The target is a bacterial ATPase, or possibly one domain of it: MEKIYIIGDIHTVSVFRLSGVEGVVSTADNALSKLEEIIVKRDAGIVLMTNDLAADLQARIREINLSMPSPVVIEIPAIDDTGGFRKSAMNYISEALGISL

The starting binder is a nanobody, numbered sequentially along its chain: EVQLVESGGGLVQAGGSLRLSCAASGRTSGIGMMGWFRQAPGKERTFVARIIGSGGITYYADSVKGRFTISRDNAKNTVYLQMNSLKPEDTAIYYCAAYQLLEGGSLKHYWGQGTQVTVSS

The predicted pose of the binder on its target:
């Protein structure tokens, strides 16, 4: 059984940690390093990354997604409070995978 | 639990075509990604193709791009790999894979038993 990781800002990570997803707080400057740390653990099935952190890592993300059985790196928008919506982390993961709840 | 059963492998001459199928059965709710990997004799299992979601976002290894096409029939929980312009280098056991999202935010990864594809020159 593999883990789901989230790499994002502190707000996004905090929401996902409440749902049992492994949280990794990062900035754009260290996002690559954090992604590589997860890869070497070899326990990730999915790595979620917020769009802003993934923006400069597209070549590496493509390489991972095309060469490895796991993890699969999936971009998501960062979670904010401005909309008043409180989706569960499972809903965000389901939307990223394109499956209906 | 989910069972994956591959079919469609066989012996084919170089330049020929094969279509692989992988049917998922059992408790298939939550399967968001399916794909194909292959293992040549004495080598590690390598990625071939992946399809994500019901909308059909697809990825291909560079070695098969333009020759192989992955597709999915969501009503049948079946993924296909159409393999055209086959080369002896494509000889391998082809494995179907699926990822199932579970309640509680974890993933279960399933492998089929594999189907042999042999491309003779």
């Amino acid at each position: 059984m593999e883990k789901i990781y989230i790499i994002g800002d502190i707000h996004t990570v905090s929401v996902f940690r409440l749902s049992g997803v492994e949280g990794v707080v990062s900035t754009a400057d260290n996002a690559l390093s954090k992604l590589e740390e997860i890869i070497v653990k070899r326990d990730a099935g999915i790595v979620l990354m917020t769009n802003d952190l993934a923006a400069d890592l597209q070549a590496r993300i493509r390489e991972i997604n095309l060469s490895m059985p796991s993890p699969v790196v999936i971009e998501i928008p960062a979670i904010d409070d401005t909309g008043g919506f409180r989706k569960s982390a499972m809903n965000y993961i389901s939307e990223a995978l394109g499956i209906s709840l | 639990e989910v069972q994956l059963v591959e079919s469609g492998g066989g012996l084919v001459q170089a330049g020929g075509s094969l279509r692989l199928s992988c049917a998922a059965s059992g408790r298939t709710s939550g399967i968001g990604m399916m794909g194909w990997f292959r293992q040549a004799p004495g080598k590690e299992r390598t990625f071939v193709a992946r399809i994500i979601g019901s909308g059909g976002i697809t990825y291909y290894a560079d070695s098969v791009k333009g020759r192989f096409t992955i597709s999915r029939d969501n009503a049948k929980n079946t993924v296909y790999l159409q393999m055209n312009s086959l080369k002896p280098e494509d000889t391998a056991i082809y494995y179907c894979a699926a990822y199932q999202l579970l309640e509680g935010g974890s993933l279960k990864h399933y492998w089929g038993q594999g189907t042999q594809v042999t491309v003779s020159s």

All structures and binding effects here are model predictions, and experiments might show something different.

What happens when the binder's Arg50 goes to Asn and its Leu107 to Asp? The design scores far below the parent sequence and cannot be placed reliably. Arg50, in CDR2, hydrogen-bonds to the backbone of target Asn65 and Met68. Leu107, in CDR3, pairs backbones with target Glu2 and packs against Ile4, Gly45 and Ile46. Lost reach at 50 and a charge in a nonpolar site at 107 could both contribute.

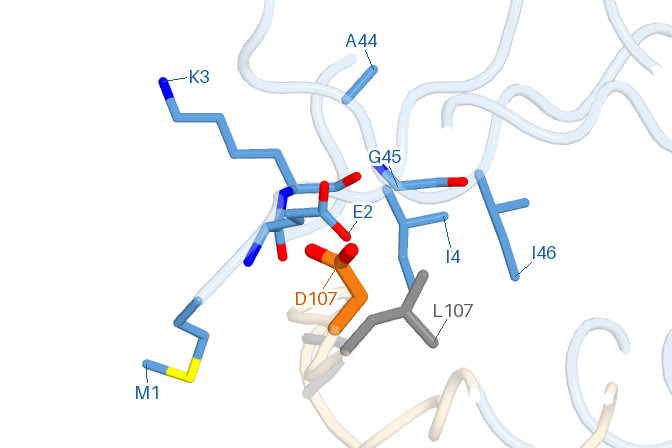
Leu107 to Asp, laid onto the parent's pose near target Glu2, Ile4 and Ile46, with the old side chain gray, the new one orange and target residues blue. These views use one predicted model apiece and draw its polar contacts as dashes; the text goes by what most predictions agree on, which may be fewer bonds.

What does Leu102 to Ala do in CDR3? It scores level with the parent sequence, which stays. Leucine rests against target Met1, while alanine makes no lasting contact, so that packing appears to add little.

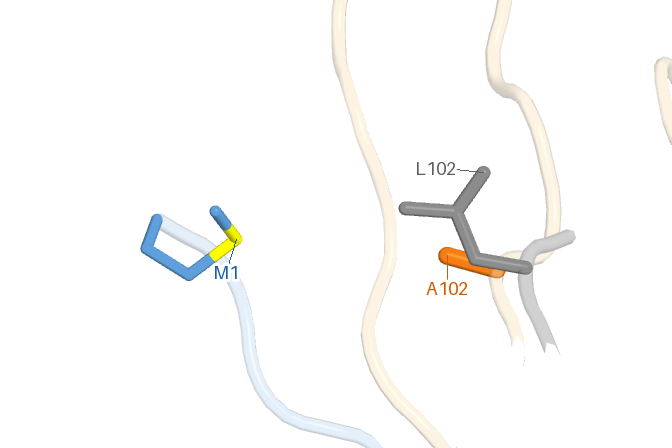
Leu102 to Ala, with target Met1.

How do Ile52 to Thr and Gly105 to Asp fare together? They come out behind in the prediction, with an uncertain pose. Ile52, in CDR2, packs against target Leu97, and Gly105, in CDR3, grazes target Ile4 and Met90. Both swaps put polar groups beside hydrophobic surface, but their effects cannot be separated.

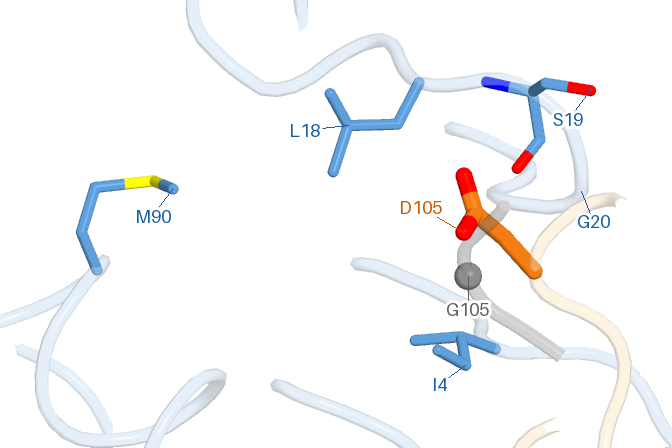
Gly105 to Asp, with target Ile4, Ser19 and Met90.

What about Leu107 to Phe? This swap scores below the parent sequence and leaves the binding geometry unresolved. Phenylalanine is still hydrophobic, so shape may be the problem: a rigid ring might not fit where leucine sits among target Ile4, Gly45 and Ile46.

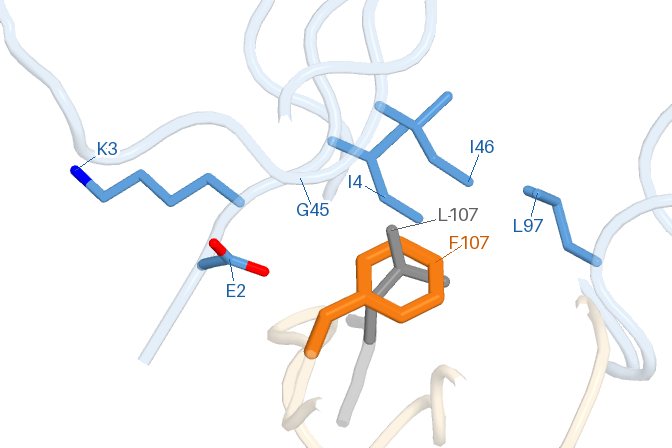
Leu107 to Phe, with target Glu2, Ile4, Gly45 and Ile46.

How does the binder respond to Arg50 to Ala? It falls behind in the prediction, and no dependable pose emerges. Arginine donates hydrogen bonds to the backbone of target Asn65 and Met68 and lies against Val72. A methyl group offers neither the donors nor the length, which probably explains the loss.

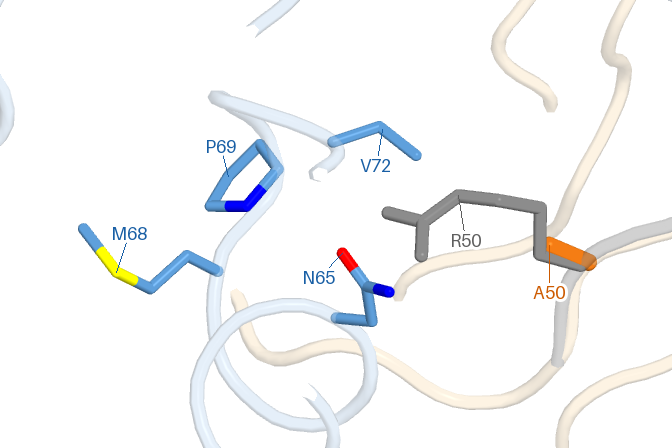
Arg50 to Ala, laid onto the parent's pose near target Asn65, Met68 and Val72.

What follows from Gly32 to Asp in CDR1? The variant scores below the parent sequence, with its placement in doubt. Glycine only brushes target Leu97 and Ile99, and a carboxylate there would presumably give up water without finding a partner.

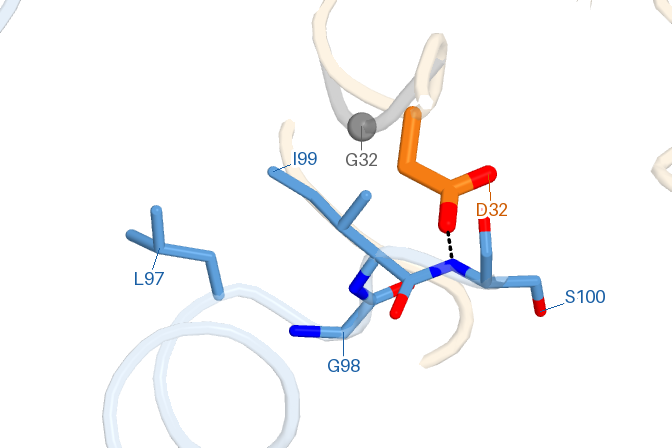
Gly32 to Asp, with target Leu97 and Ile99.

And Gly32 to Ala? It comes out ahead in the prediction and becomes the parent sequence. The new methyl group packs against target Leu97, plausibly filling a small nonpolar gap. Nearby, binder Ile52 gains contact with target Ile74, while binder Leu101 loses touch with target Leu97.

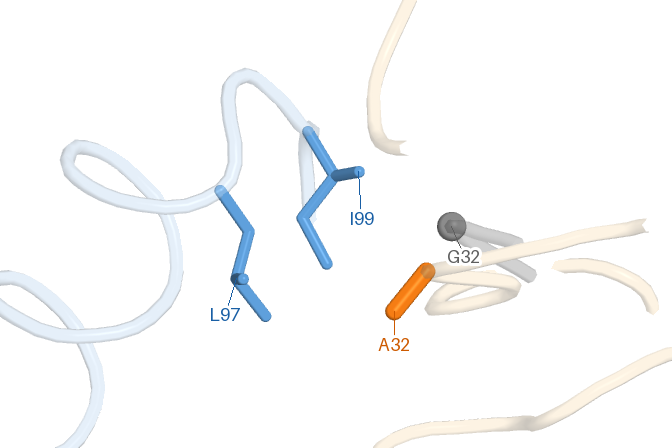
Gly32 to Ala, with target Leu97 and Ile99.

What does Gly105 to Leu bring? It scores about even with the parent sequence and is not kept. Leucine packs against target Ser19, Val21, Met90 and Ile93, a patch that glycine hardly reaches. However, binder Ile52 loses target Ile74 and binder Leu101 loses target Ile93, so gains and losses may cancel.

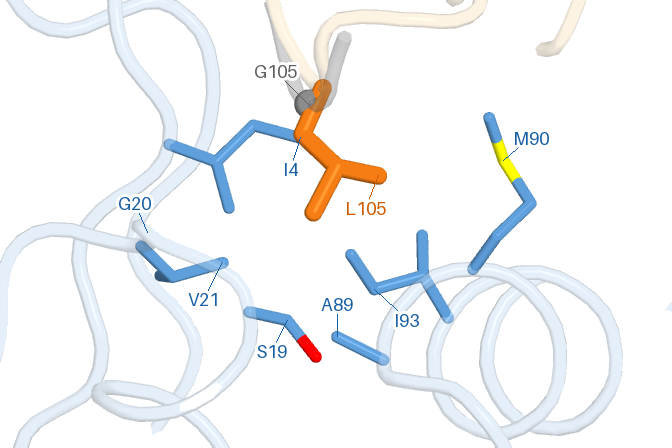
Gly105 to Leu, with target Ser19, Val21, Met90 and Ile93.

Where does Arg50 to Ile leave the design? It comes out far behind in the prediction, without a trustworthy pose. In this parent, arginine bonds to the backbone of target Asn65, Met68 and Pro69. Isoleucine might pack on target Val72, but its side chain cannot hydrogen-bond, suggesting that hydrophobic bulk is no substitute.

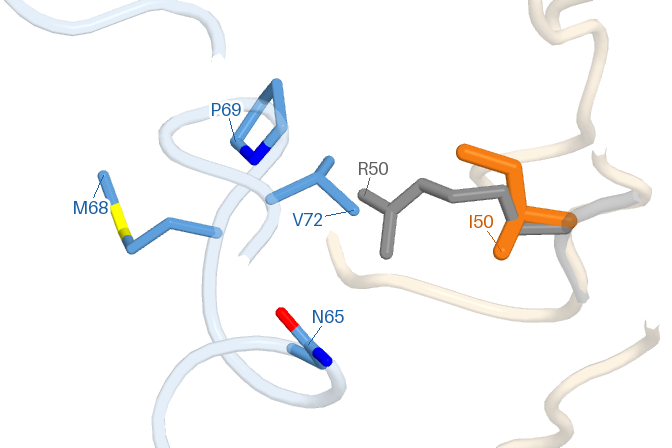
Arg50 to Ile, laid onto the parent's pose near target Asn65, Met68, Pro69 and Val72.

What comes of pairing Arg50 to His with Tyr99 to Val? The pair scores far below the parent sequence, and the model cannot settle on a complex. Histidine is shorter than arginine and mostly neutral, while valine lacks the hydroxyl that Tyr99, in CDR3, offers to the backbone of target Pro69. Either swap could weaken the hold on this target loop.

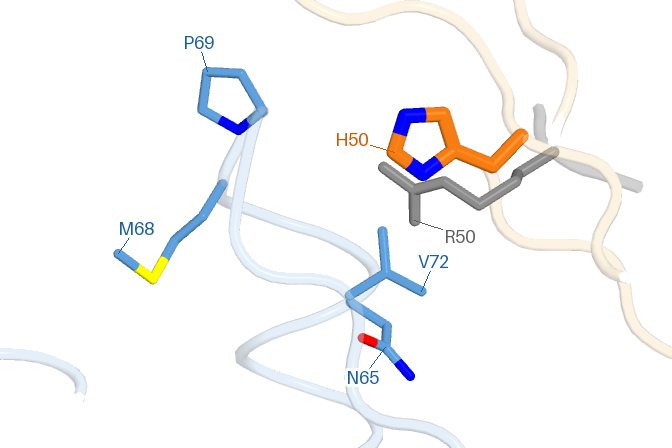
Arg50 to His, with target Asn65, Met68, Pro69 and Val72.

How does a trial of Gly105 to Tyr with Ser106 to Leu turn out? It scores above the parent sequence, and both swaps are carried forward. Tyrosine spreads over target Ile4, Ser19, Val21, Met90 and Ile93, whereas Leu106, like serine, only skims target Met1 and Glu2. Binder Phe47 picks up target Ser67, and binder Leu101 loses target Met90 and Ile93. The contacts point toward the ring, though neither swap is tested alone.

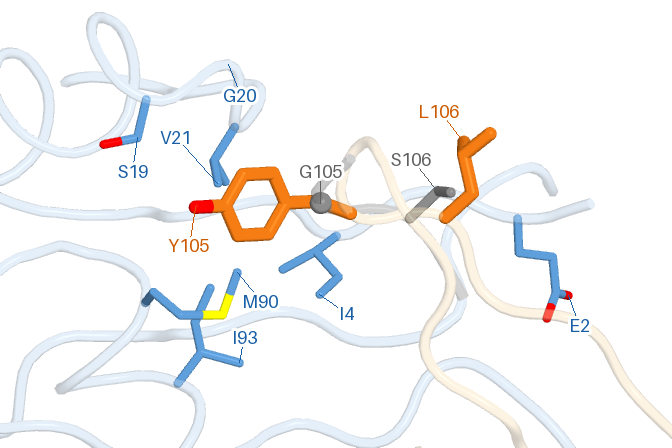
Gly105 to Tyr and Ser106 to Leu, with target Glu2, Ile4, Ser19, Val21, Met90 and Ile93.

What is the effect of Leu101 to Phe in the binder's CDR3? The design comes out behind in the prediction. Phenylalanine keeps the contact with the target's own Leu101 and adds target Ile4 and Ile93. It touches more yet fares worse, so the contacts do not explain this result.

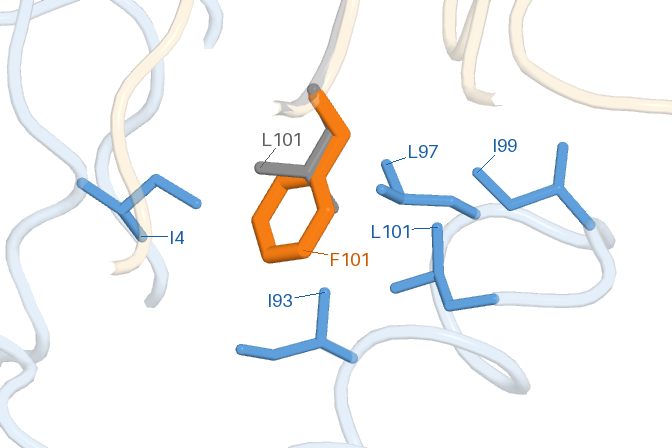
Binder Leu101 to Phe, with target Ile4, Ile93 and Leu101.

What about His109 to Asn, also in CDR3? The prediction is essentially unchanged, and the parent sequence stays. Histidine has only glancing contact with target Pro69, and asparagine has no steady partner. Binder Tyr99 gains a hydrogen bond to target Ser70, without evident benefit.

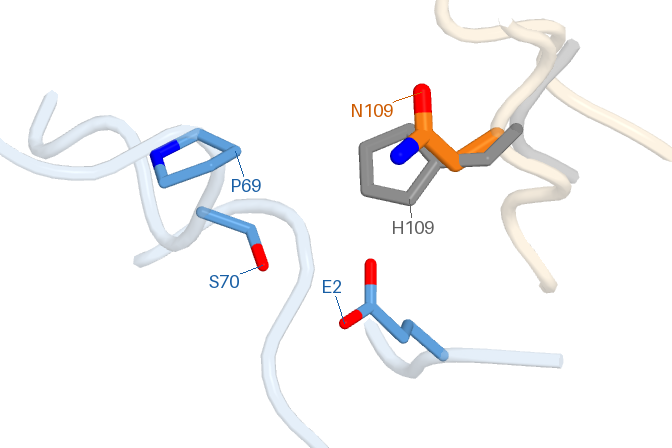
His109 to Asn, with target Glu2, Pro69 and Ser70.

How do Ile52 to Pro and Leu102 to Tyr perform? Together they score below the parent sequence. Tyr102 keeps the packing on target Met1, but Pro52 loses target Leu97. The binder's Phe47, Arg50 and Tyr59 also give up contacts with target Ser67, Met68 and Leu66, respectively, although its Tyr99 gains target Val72. Proline may distort CDR2, but this trial does not isolate it.

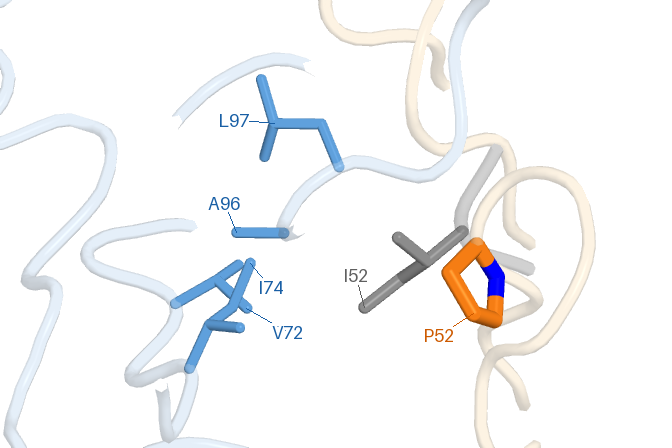
Ile52 to Pro, with target Val72, Ile74 and Leu97.

What happens with Arg50 to Gln and Tyr105 to Arg? The variant lands far behind in the prediction, with no reliable pose. Glutamine lacks the reach and charge with which Arg50 engages the target backbone, and arginine at 105 replaces a ring with a charge over the patch around target Val21 and Ile93. Both may be costly.

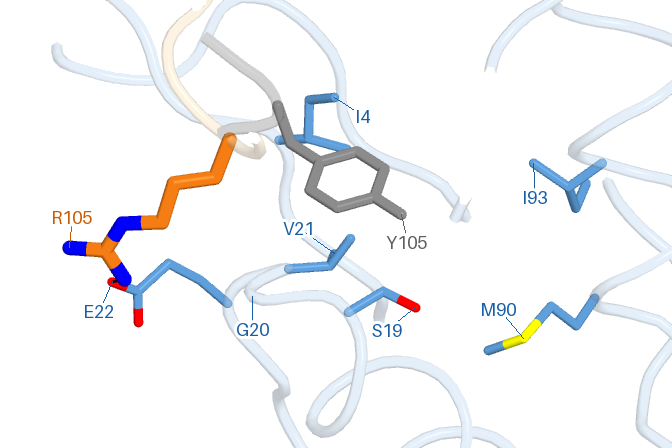
Tyr105 to Arg, with target Ile4, Ser19, Val21, Met90 and Ile93.

What does Tyr99 to Lys do? It scores far above the parent sequence and takes its place. Lysine keeps tyrosine's hydrogen bond to the backbone of target Pro69, and adds a salt bridge with target Glu2, a hydrogen bond to Ser70 and packing on Gly45. Its flexible chain and positive tip seem well matched to this cluster of oxygen atoms.

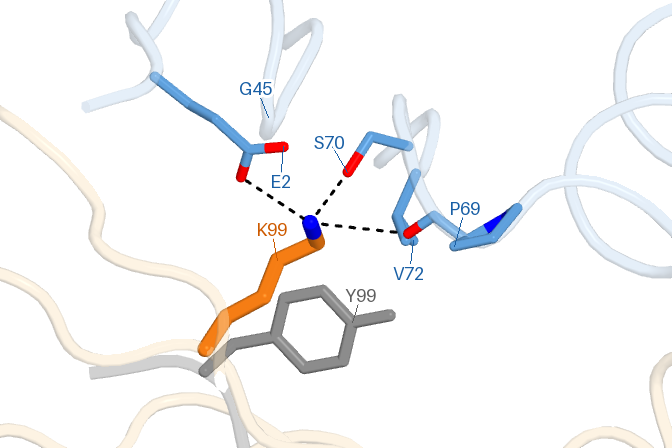
Tyr99 to Lys, with target Glu2, Gly45, Pro69 and Ser70.

How does His109 to Asn fare alongside Lys99? It again scores level with the parent sequence and is left out. Asparagine now hydrogen-bonds to target Glu2, which histidine merely approaches, while binder Lys99 loses its packing on target Gly45. The new bond may be worth little more than the bonds to water it replaces.

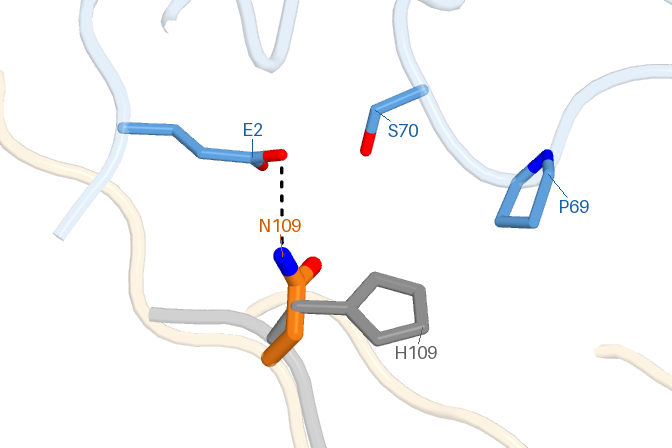
His109 to Asn, with target Glu2, Pro69 and Ser70.

What results from Ala32 to Val? It comes out neither ahead nor behind in the prediction, so alanine stays. Valine packs against target Leu97 and Ile99, which alanine touches only lightly in this parent. The site apparently accepts either small nonpolar residue.

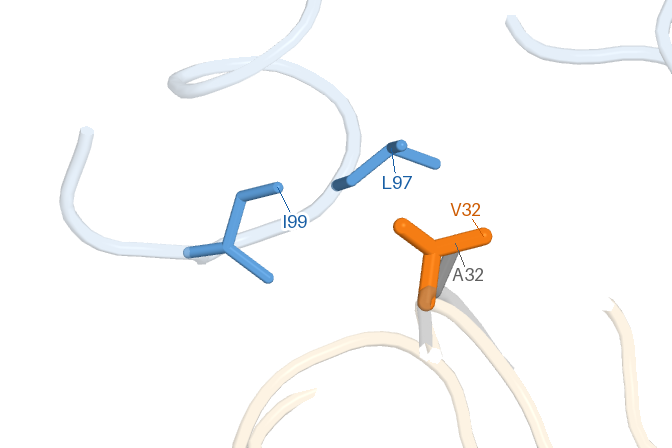
Ala32 to Val, with target Leu97 and Ile99.

What about Gly53 to Leu with Leu107 to Arg? The design scores far below the parent sequence, and its pose is uncertain. Both original residues form backbone hydrogen bonds, Gly53 in CDR2 with target Leu97 and Leu107 with target Glu2. Bulk might crowd the first pairing, and arginine would bring charge against target Ile4 and Ile46. Their shares are unknown.

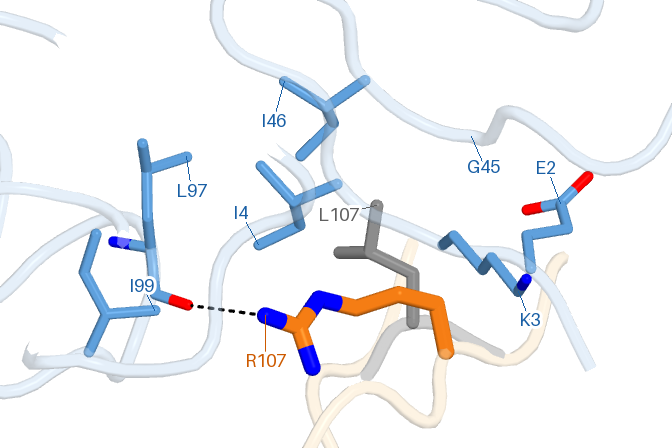
Leu107 to Arg, with target Glu2, Ile4, Gly45 and Ile46.

The best design carries Gly32 to Ala, Tyr99 to Lys, Gly105 to Tyr and Ser106 to Leu. It comes out far ahead of the starting binder in the prediction, with a confidently modelled interface: EVQLVESGGGLVQAGGSLRLSCAASGRTSGIAMMGWFRQAPGKERTFVARIIGSGGITYYADSVKGRFTISRDNAKNTVYLQMNSLKPEDTAIYYCAAKQLLEGYLLKHYWGQGTQVTVSS

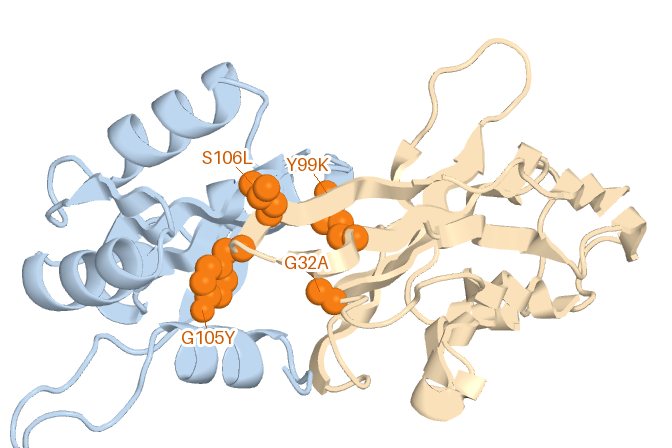
The final complex, with the target pale blue, the binder pale orange and the changed side chains as orange spheres.

For this target, the predictions favor two long, positively charged binder residues: Arg50 for the target backbone around Asn65 and Met68, and Lys99 for target Glu2, Pro69 and Ser70. Around them, they favor well-fitted packing: alanine or valine at binder position 32 and isoleucine at 52 beside target Leu97, leucine at 107 against target Ile4 and Ile46, and Tyr105, tested with Leu106, over target Val21 and Ile93. Binder Gly53 and Leu107 supply backbone pairing, while framework Phe37, Phe47 and Trp111 cover target Leu66 to Pro69 and binder Asp62 meets target Arg62, though these framework contacts are untested.

Binder positions 102 and 109 appear tolerant. The predictions weigh against replacing Arg50, placing phenylalanine at binder position 101 or 107, and putting aspartate at 32. Charges at 105 or 107 and proline at 52 also look unfavorable, though that evidence comes only from paired swaps.